The target was a bacterial ACT domain-containing protein.

Target sequence: MVAKQLSIFLENKSGRLTEVTEVLAKEGVNLSALCIAENADFGILRGIVSEPDKAYKALKDNHFAVNVTDVVGISCPNIPGSLSKVLRFLSDEGVFIEYMYSFANGNTANVIIRPNDMENCIRVLTEKKVDLLAASDLYKL

Starting minibinder sequence: SIAARLIAEGRSILEAQGVDPDRAELRVEETPNEVVVTFRSKRANATLRLTHIVKPSGEEVDLLEYERRPN

Structure prediction before any mutation:
């Protein structure tokens, strides 16, 4: 259920992003999902990778500022209203989303969620029978 | 239209998060291959971006990015 996300600080986003992908490729680690959160001066690459511990060590060894953050993934239909329904389940129980990102090419969307309260987030999603993704499934995206 | 769909979905998501979409700044950017809808709420310190992409192959991709920081 709970998956490891990497958070990588990028001062020069274009040059450093390429370097990140090269470090991962050298270690044989795939990048399954990503999002860049940014302001005018820098960005944070949020990524799900196939081997988080290996990627973390490799990136640290290459002098990236990198953190590991707990996230949860869900699958829902790629139709209007589907995601907002899930989000209402969470907000009704006092679980708030610090951030989330998703992509969909087809009939389903995979959504990565960083909630303020992971334990309650998982409880609510389970009780409402939302399709919670196993961490291993997230790493294979 | 694609933009109208993304705007409607974005408003629904903001409402589910307790963010008033009528008080958020809305930007719509369209190119032949891409529609980007961005909501920015300074009051809630929240940003929601929805993107629809049509690849040269004809494959369609929907992206969503949401962040809210403490005020």
């Amino acid at each position: 259920m709970v998956a490891k996300q990497l958070s990588i600080f990028l001062e020069n986003k274009s040059g450093r992003l390429t370097e990140v992908t090269e470090v991962l490729a050298k270690e044989g680690v795939n990048l399954s999902a990503l999002c860049i959160a940014e302001n005018a001066d820098f960005g944070i690459l949020r990524g799900i990778v196939s081997e988080p511990d290996k990627a973390y060590k490799a990136l640290k060894d290459n002098h990236f500022a990198v953190n590991v953050t707990d996230v949860v993934g869900i699958s829902c239909p790629n139709i209007p209203g589907s995601l907002s329904k899930v989000l209402r389940f969470l907000s009704d129980e006092g679980v708030f989303i610090e951030y989330m990102y998703s992509f969909a090419n087809g009939n389903t969307a995979n959504v990565i969620i960083r909630p303020n309260d992971m334990e309650n987030c998982i409880r609510v999603l389970t009780e409402k029978k939302v399709d919670l993704l196993a961490a291993s499934d997230l790493y294979k995206l | 239209s694609i933009a109208a769909r993304l705007i409607a979905e974005g408003r629904s998501i903001l409402e589910a998060q307790g963010v008033d979409p009528d008080r958020a700044e809305l930007r719509v950017e369209e190119t032949p291959n891409e529609v980007v809808v961005t909501f920015r709420s300074k009051r809630a310190n929240a940003t929601l971006r929805l993107t629809h992409i049509v690849k040269p192959s004809g494959e369609e991709v929907d992206l969503l990015e949401y962040e809210r920081r403490p005020n």

All structures and binding outcomes described here were predicted by computation, and none was measured.

## Design 1

Threonine in place of the binder's Ser12, leucine in place of Ile13 and glycine in place of Glu59 were predicted to bring a loss of binding. In the first helix, Thr12 gave up serine's hydrogen bond to the target's Ser84, while Leu13 shifted from the target's Leu87 to Leu83 and Ser84. The binder's Gln17 settled against that leucine instead. In the fourth strand, Gly59 had no side chain to keep the hydrogen bond to the target's Asn105. No single edit could be blamed, and the starting sequence remained the best design so far.

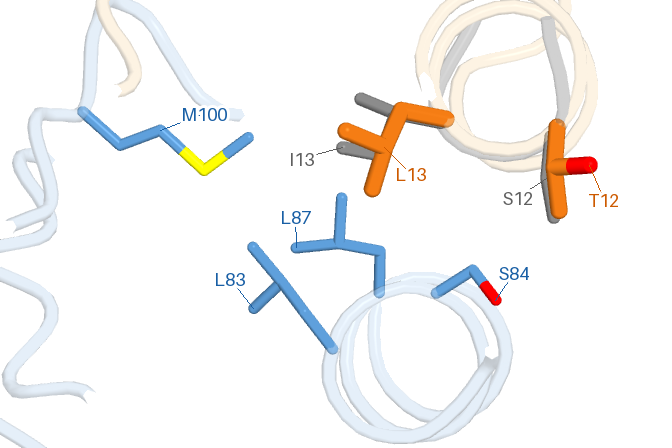
Leucine in place of Ile13 and threonine in place of Ser12 near the target's Leu83, Ser84, Leu87 and Met100, with old side chains gray, new ones orange and target residues blue. Only one of the repeated predictions is pictured each time, with dashes for its possible hydrogen bonds; some don't hold up in repeat predictions, and the text doesn't count them.

## Design 2

Leucine in place of Val61 and histidine in place of Leu64, both in the fourth strand, amounted to a predicted setback for binding. Leu61 reached the target's Asn105, which valine had only grazed. His64 kept the backbone pairing with the target's Ser102, added a hydrogen bond to it and touched Leu83, but left Met100. A polar ring was probably a poor substitute for leucine beside that nonpolar methionine. Neither edit was kept.

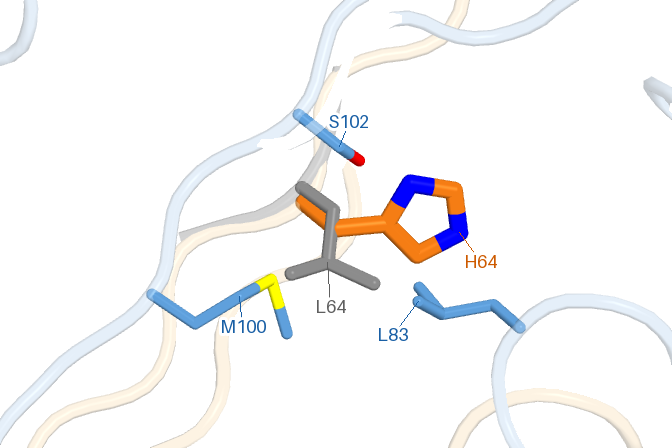
Histidine in place of Leu64, with the target's Leu83, Met100 and Ser102.

## Design 3

Leucine in place of Ile13 and phenylalanine in place of Leu64 yielded a much looser binder in the model. Leu13 again moved off the target's Leu87. Phe64 spread across the target's Leu83, Met100, Ser102 and Val111, yet farther along the strand the binder's Glu59 lost its hydrogen bond to the target's Asn105, and Asp62 its backbone pairing with the target's Ala104. The bulky ring may have pried the strand away. Both edits were discarded.

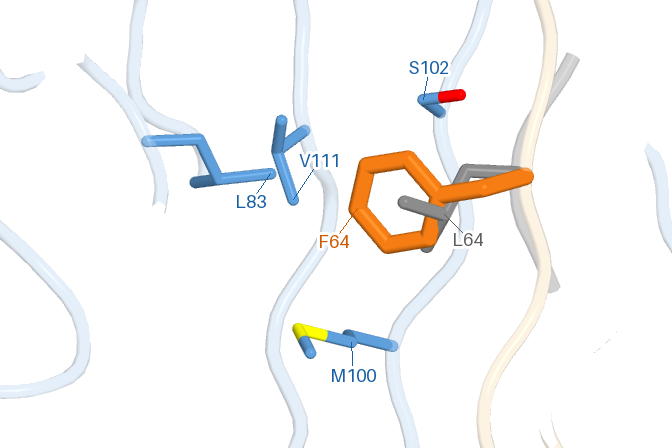
Phenylalanine in place of Leu64, with the target's Leu83, Met100, Ser102 and Val111.

## Design 4

According to the prediction, leucine in place of Arg49, tyrosine in place of Glu67 and isoleucine in place of Arg68 made the binder far worse at holding the target. Position 49, in the third strand, had no steady contact in either form. Tyr67 still lay against the target's Tyr99 but, being uncharged, lost the salt bridge to Arg46. Ile68 preserved the backbone pairing with the target's Glu98. One lost salt bridge seemed too little to explain so large a fall. The design was dropped.

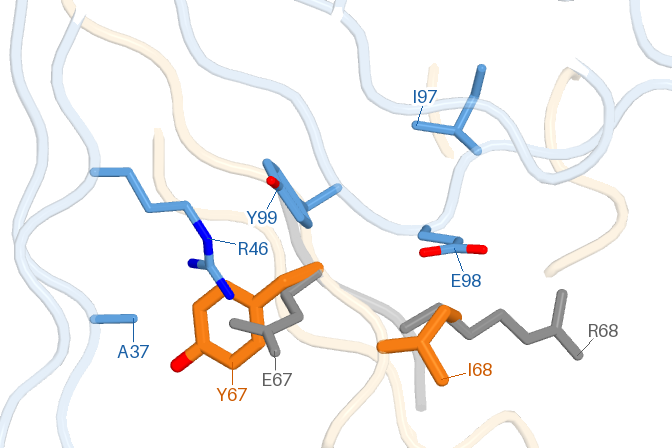
Tyrosine in place of Glu67 and isoleucine in place of Arg68, with the target's Ala37, Arg46, Ile97, Glu98 and Tyr99.

## Design 5

Alanine in place of both Ile13 and Leu64 hurt predicted binding. Ala13 made a backbone hydrogen bond to the target's Ser84 but no longer reached Leu87, which the binder's Gln17 met instead. Ala64 stayed paired with the target's Ser102 but fell short of Met100. Trimming both side chains to methyl groups probably left too little nonpolar surface buried, and the starting sequence stayed in front.

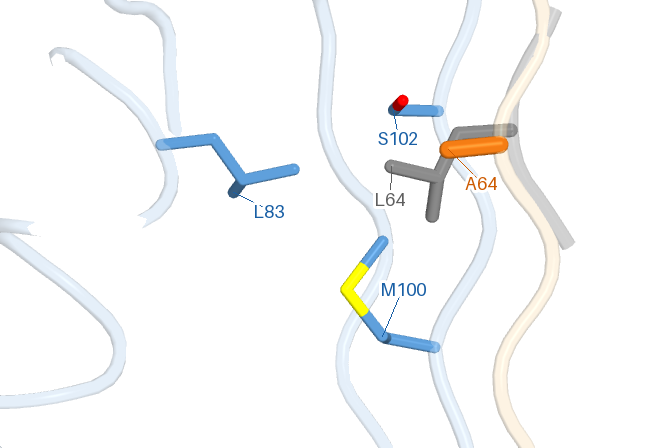
Alanine in place of Leu64, with the target's Leu83, Met100 and Ser102.

## Design 6

When the binder took on serine in place of Gln17, leucine in place of Asp62 and tryptophan in place of Tyr66, predicted binding hardly changed. Ser17, like glutamine, only brushed the target. Leu62 lost the hydrogen bond to the target's Asn78 but kept the backbone pairing with Ala104. Trp66 retained tyrosine's contacts with the target's Ile97 and Met100, added Tyr99 and hydrogen-bonded to the Ile97 backbone. This site apparently had room for a larger ring, but the edits were not adopted.

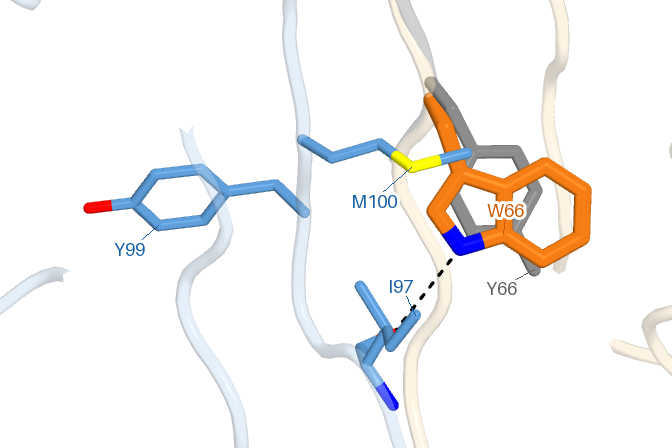
Tryptophan in place of Tyr66, with the target's Ile97, Tyr99 and Met100.

## Design 7

Valine in place of Leu64, glycine in place of Glu65 and arginine in place of Glu67 made little difference to modelled binding. Val64, still aliphatic, held the target's Met100 and also touched Leu83. Gly65 lost contact with the target's Cys35, and Arg67 kept Tyr99 while forfeiting the salt bridge to Arg46. The binder's Gln17 gained a hydrogen bond to the backbone of the target's Leu87. Either the salt bridge mattered little or the gains offset it. Nothing was carried forward.

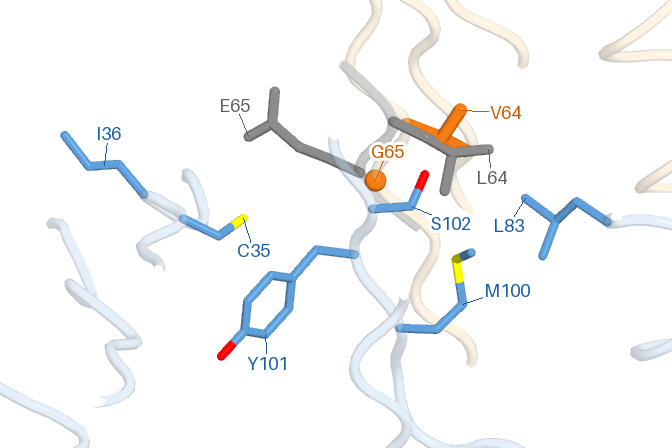
Valine in place of Leu64 and glycine in place of Glu65, with the target's Cys35, Ile36, Leu83, Met100, Tyr101 and Ser102.

## Design 8

Leucine in place of Glu59 and tyrosine in place of Asp62 gave a binder predicted to be about equivalent to the best design so far. Leu59 rested against the target's Asn105 instead of hydrogen-bonding to it. Tyr62 lost the bond to the target's Asn78 but stayed paired with Ala104. These side-chain hydrogen bonds seemed dispensable, perhaps because water could satisfy the same groups. The starting sequence was retained.

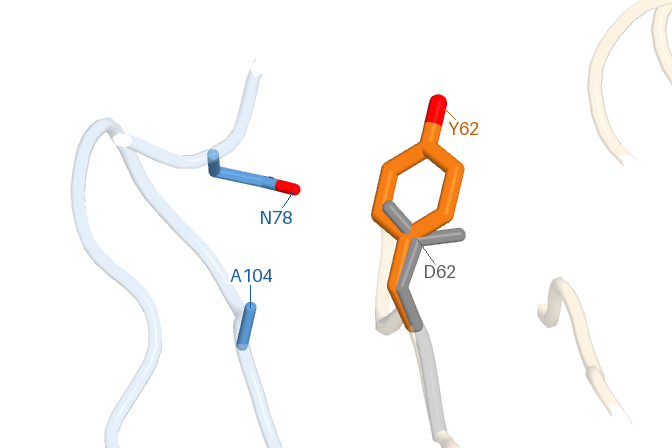
Tyrosine in place of Asp62, with the target's Asn78 and Ala104.

## Design 9

In the prediction, aspartate in place of both Tyr66 and Glu67 left the binder worse at holding the target. Asp66 kept its contacts with the target's Met100 but lost Ile97. Asp67 preserved the salt bridge to the target's Arg46 but no longer lay against Tyr99. The binder's Gln17 picked up the target's Leu87. Short, charged side chains probably covered this largely nonpolar stretch poorly, and both edits were set aside.

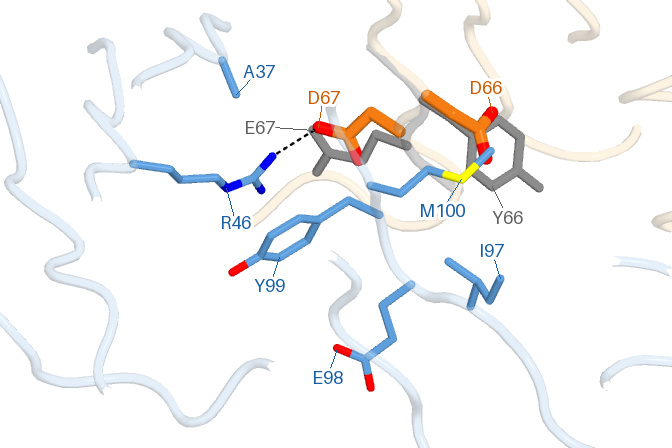
Aspartate in place of Tyr66 and Glu67, with the target's Ala37, Arg46, Ile97, Glu98, Tyr99 and Met100.

## Design 10

Alanine in place of Ser12 and lysine in place of Glu34 helped predicted binding. Ala12 gave up the hydrogen bond to the target's Ser84, and position 34, in the second strand, had no steady target contact before or after. The contacts therefore did not explain the gain, although alanine's preference for helices may have contributed. With both edits, this became the best design so far.

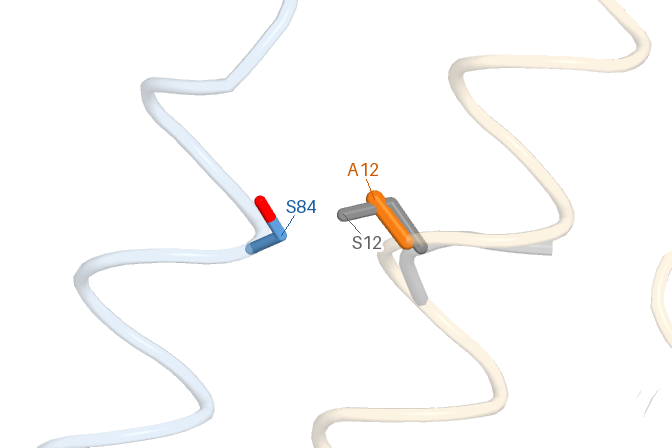
Alanine in place of Ser12, with the target's Ser84.

## Design 11

Adding arginine in place of Gly18, arginine in place of Glu60 and lysine in place of Leu63 brought a predicted improvement in binding. Gly18, in the loop after the first helix, had made no lasting contact, whereas Arg18 formed a salt bridge with the target's Asp92 and lay against Phe96. The neighboring Gln17 gained contacts with the target's Leu87 and Phe96, including a hydrogen bond to the Leu87 backbone. Arg60 remained at the fringe, and Lys63 lay against the target's Phe103 as leucine had. The new contacts pointed to Arg18, though it was not tested alone. All three edits entered the best design so far.

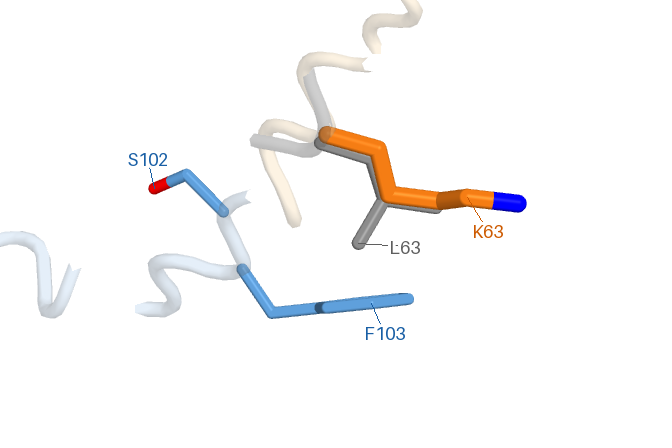
Lysine in place of Leu63, with the target's Ser102 and Phe103.

## Design 12

Leucine in place of Arg60, phenylalanine in place of Leu64 and asparagine in place of Arg68 were a large predicted loss for binding. Leu60 made no steady contact, and Asn68 kept its backbone pairing while adding the target's Phe96. Phe64 again reached the target's Leu83 and Val111. The binder's Pro70 gained the target's Phe96, but Ala16 lost the target's Arg88, and Gln17 traded the target's Leu87 for Met100. The ring may this time have displaced the helix. Design 11 remained the best design so far.

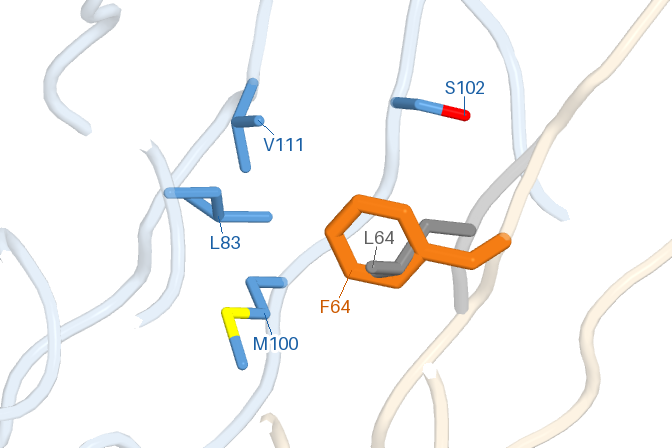
Phenylalanine in place of Leu64, with the target's Leu83, Met100, Ser102 and Val111.

## Design 13

Valine in place of Glu15, proline in place of Arg60 and alanine in place of Lys63 yielded a looser binder in the model. Positions 15, in the helix, and 60 stayed at the margin of the interface, and Ala63 still touched the target's Phe103. The binder's Gln17, however, lost its hold on the target's Leu87 and Phe96. Valine is a poor helix former and proline disrupts strands, so the effect may have been indirect. The edits were not kept.

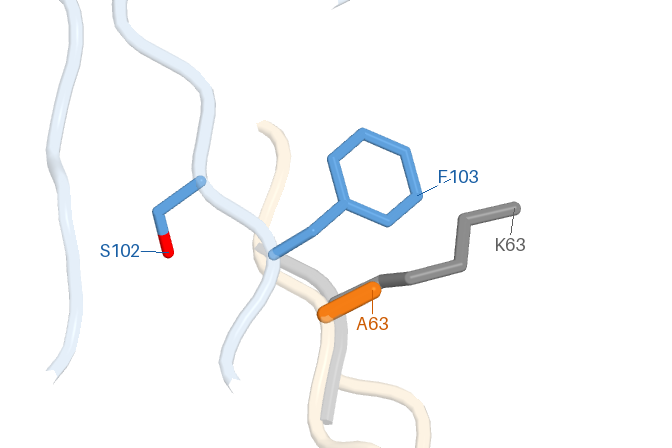
Alanine in place of Lys63, with the target's Ser102 and Phe103.

## Design 14

According to the prediction, methionine in place of Arg5 and glutamine in place of Arg60 left the binder about as able to hold the target as before. Position 5, early in the helix, made no steady contact either way, and Gln60 only skimmed the target's Ala104 and Asn105, as arginine had. Neither positive charge appeared necessary, and Design 11 stood.

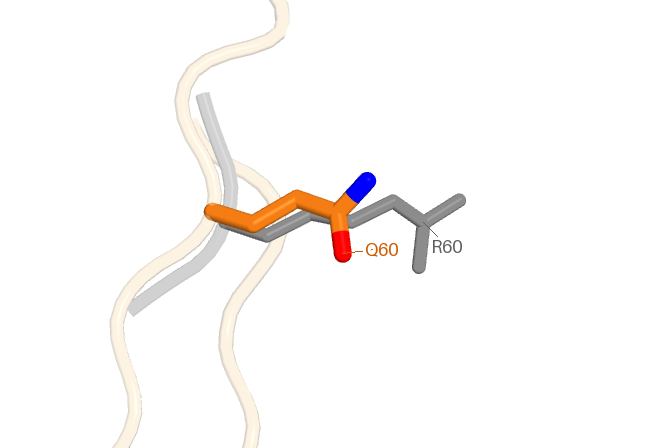
Glutamine in place of Arg60, with no target residue close enough to be drawn.

## Design 15

Valine in place of Gln17 and aspartate in place of Glu59 were roughly neutral for predicted binding. Val17 kept contact with the target's Leu87 but lost Phe96, Ile97 and glutamine's hydrogen bonds to the target backbone. The shorter Asp59 hardly reached the target's Asn105. The binder's Arg68 took over from Arg18 against the target's Phe96. Gln17's hydrogen bonds were apparently not essential, but neither edit was adopted.

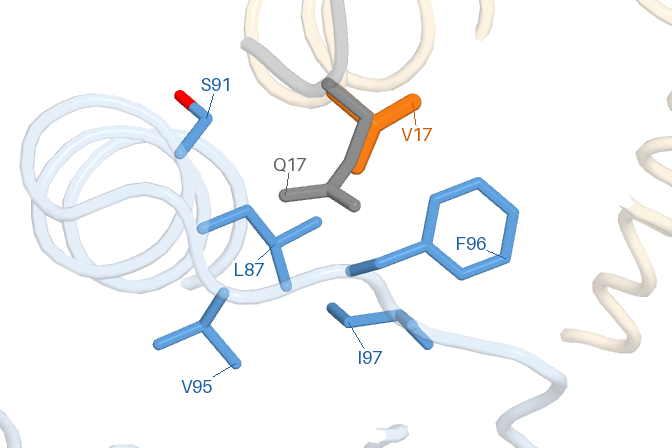
Valine in place of Gln17, with the target's Leu87, Ser91, Val95, Phe96 and Ile97.

## Design 16

Tryptophan in place of Glu15, phenylalanine in place of Arg18 and tyrosine in place of Leu64 produced a large predicted loss of binding. Trp15 made no steady contact. Phe18 lay against the target's Ser91 and Phe96 but could not form the salt bridge to Asp92. Tyr64 left the target's Met100 for Leu83 and Ser102, and the binder's Gln17 lost packing against the target's Leu87 and Phe96. Crowding at position 64 and the missing salt bridge could both have contributed. The design was dropped.

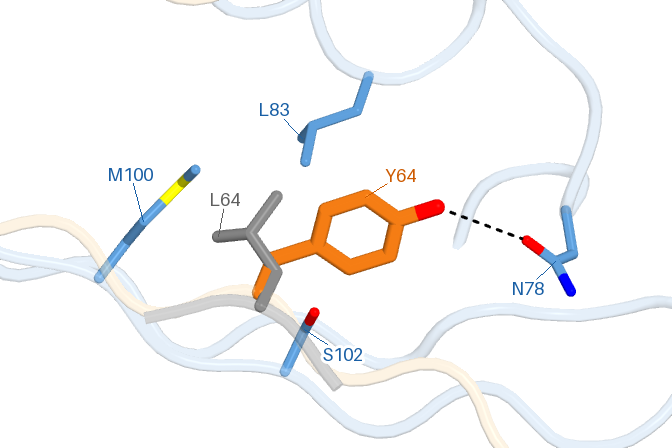
Tyrosine in place of Leu64, with the target's Asn78, Leu83, Met100 and Ser102.

## What the target wanted

Design 11 was the best overall. It carried Ala12, Arg18, Lys34, Arg60 and Lys63, and was predicted to bind far better than the starting sequence, with a confidently modelled interface.

Final sequence: SIAARLIAEGRAILEAQRVDPDRAELRVEETPNKVVVTFRSKRANATLRLTHIVKPSGERVDKLEYERRPN

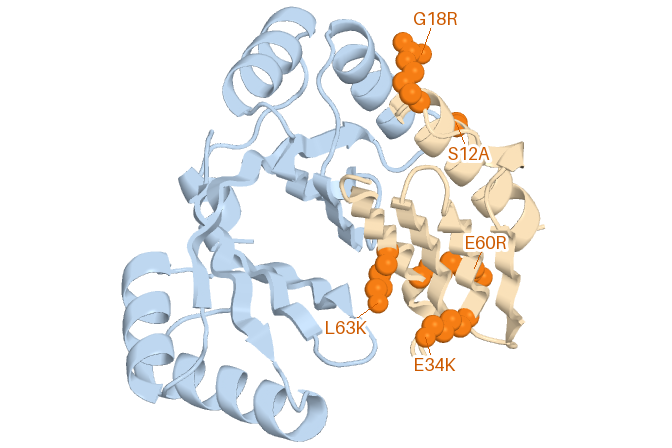
The whole final complex, with the target pale blue, the binder pale orange and side chains that differ from the start as orange spheres.

The predictions favored a binder strand whose positions 62, 64, 66 and 68 paired through the backbone with the target's Ala104, Ser102, Met100 and Glu98. Position 64 suited a medium aliphatic side chain, leucine or valine, against the target's Met100. Position 66 suited tyrosine or tryptophan over the target's Ile97 and Met100, and position 67 a side chain long enough to reach the target's Tyr99. Beside the strand, the favored arrangement placed the binder's Ile13, Ala16 and Gln17 against the target's Leu87, with alanine at 12 and an arginine at 18 reaching the target's Asp92 and Phe96. Side-chain hydrogen bonds from binder positions 12, 17, 59 and 62 appeared expendable.

Because the edits came in groups, the warnings were inferences too. The clearest was against a ring at position 64, where every design with phenylalanine or tyrosine fared far worse in the predictions despite new local contacts. Designs with histidine or alanine there, leucine or alanine at 13, or aspartates at 66 and 67 were also predicted to bind less well.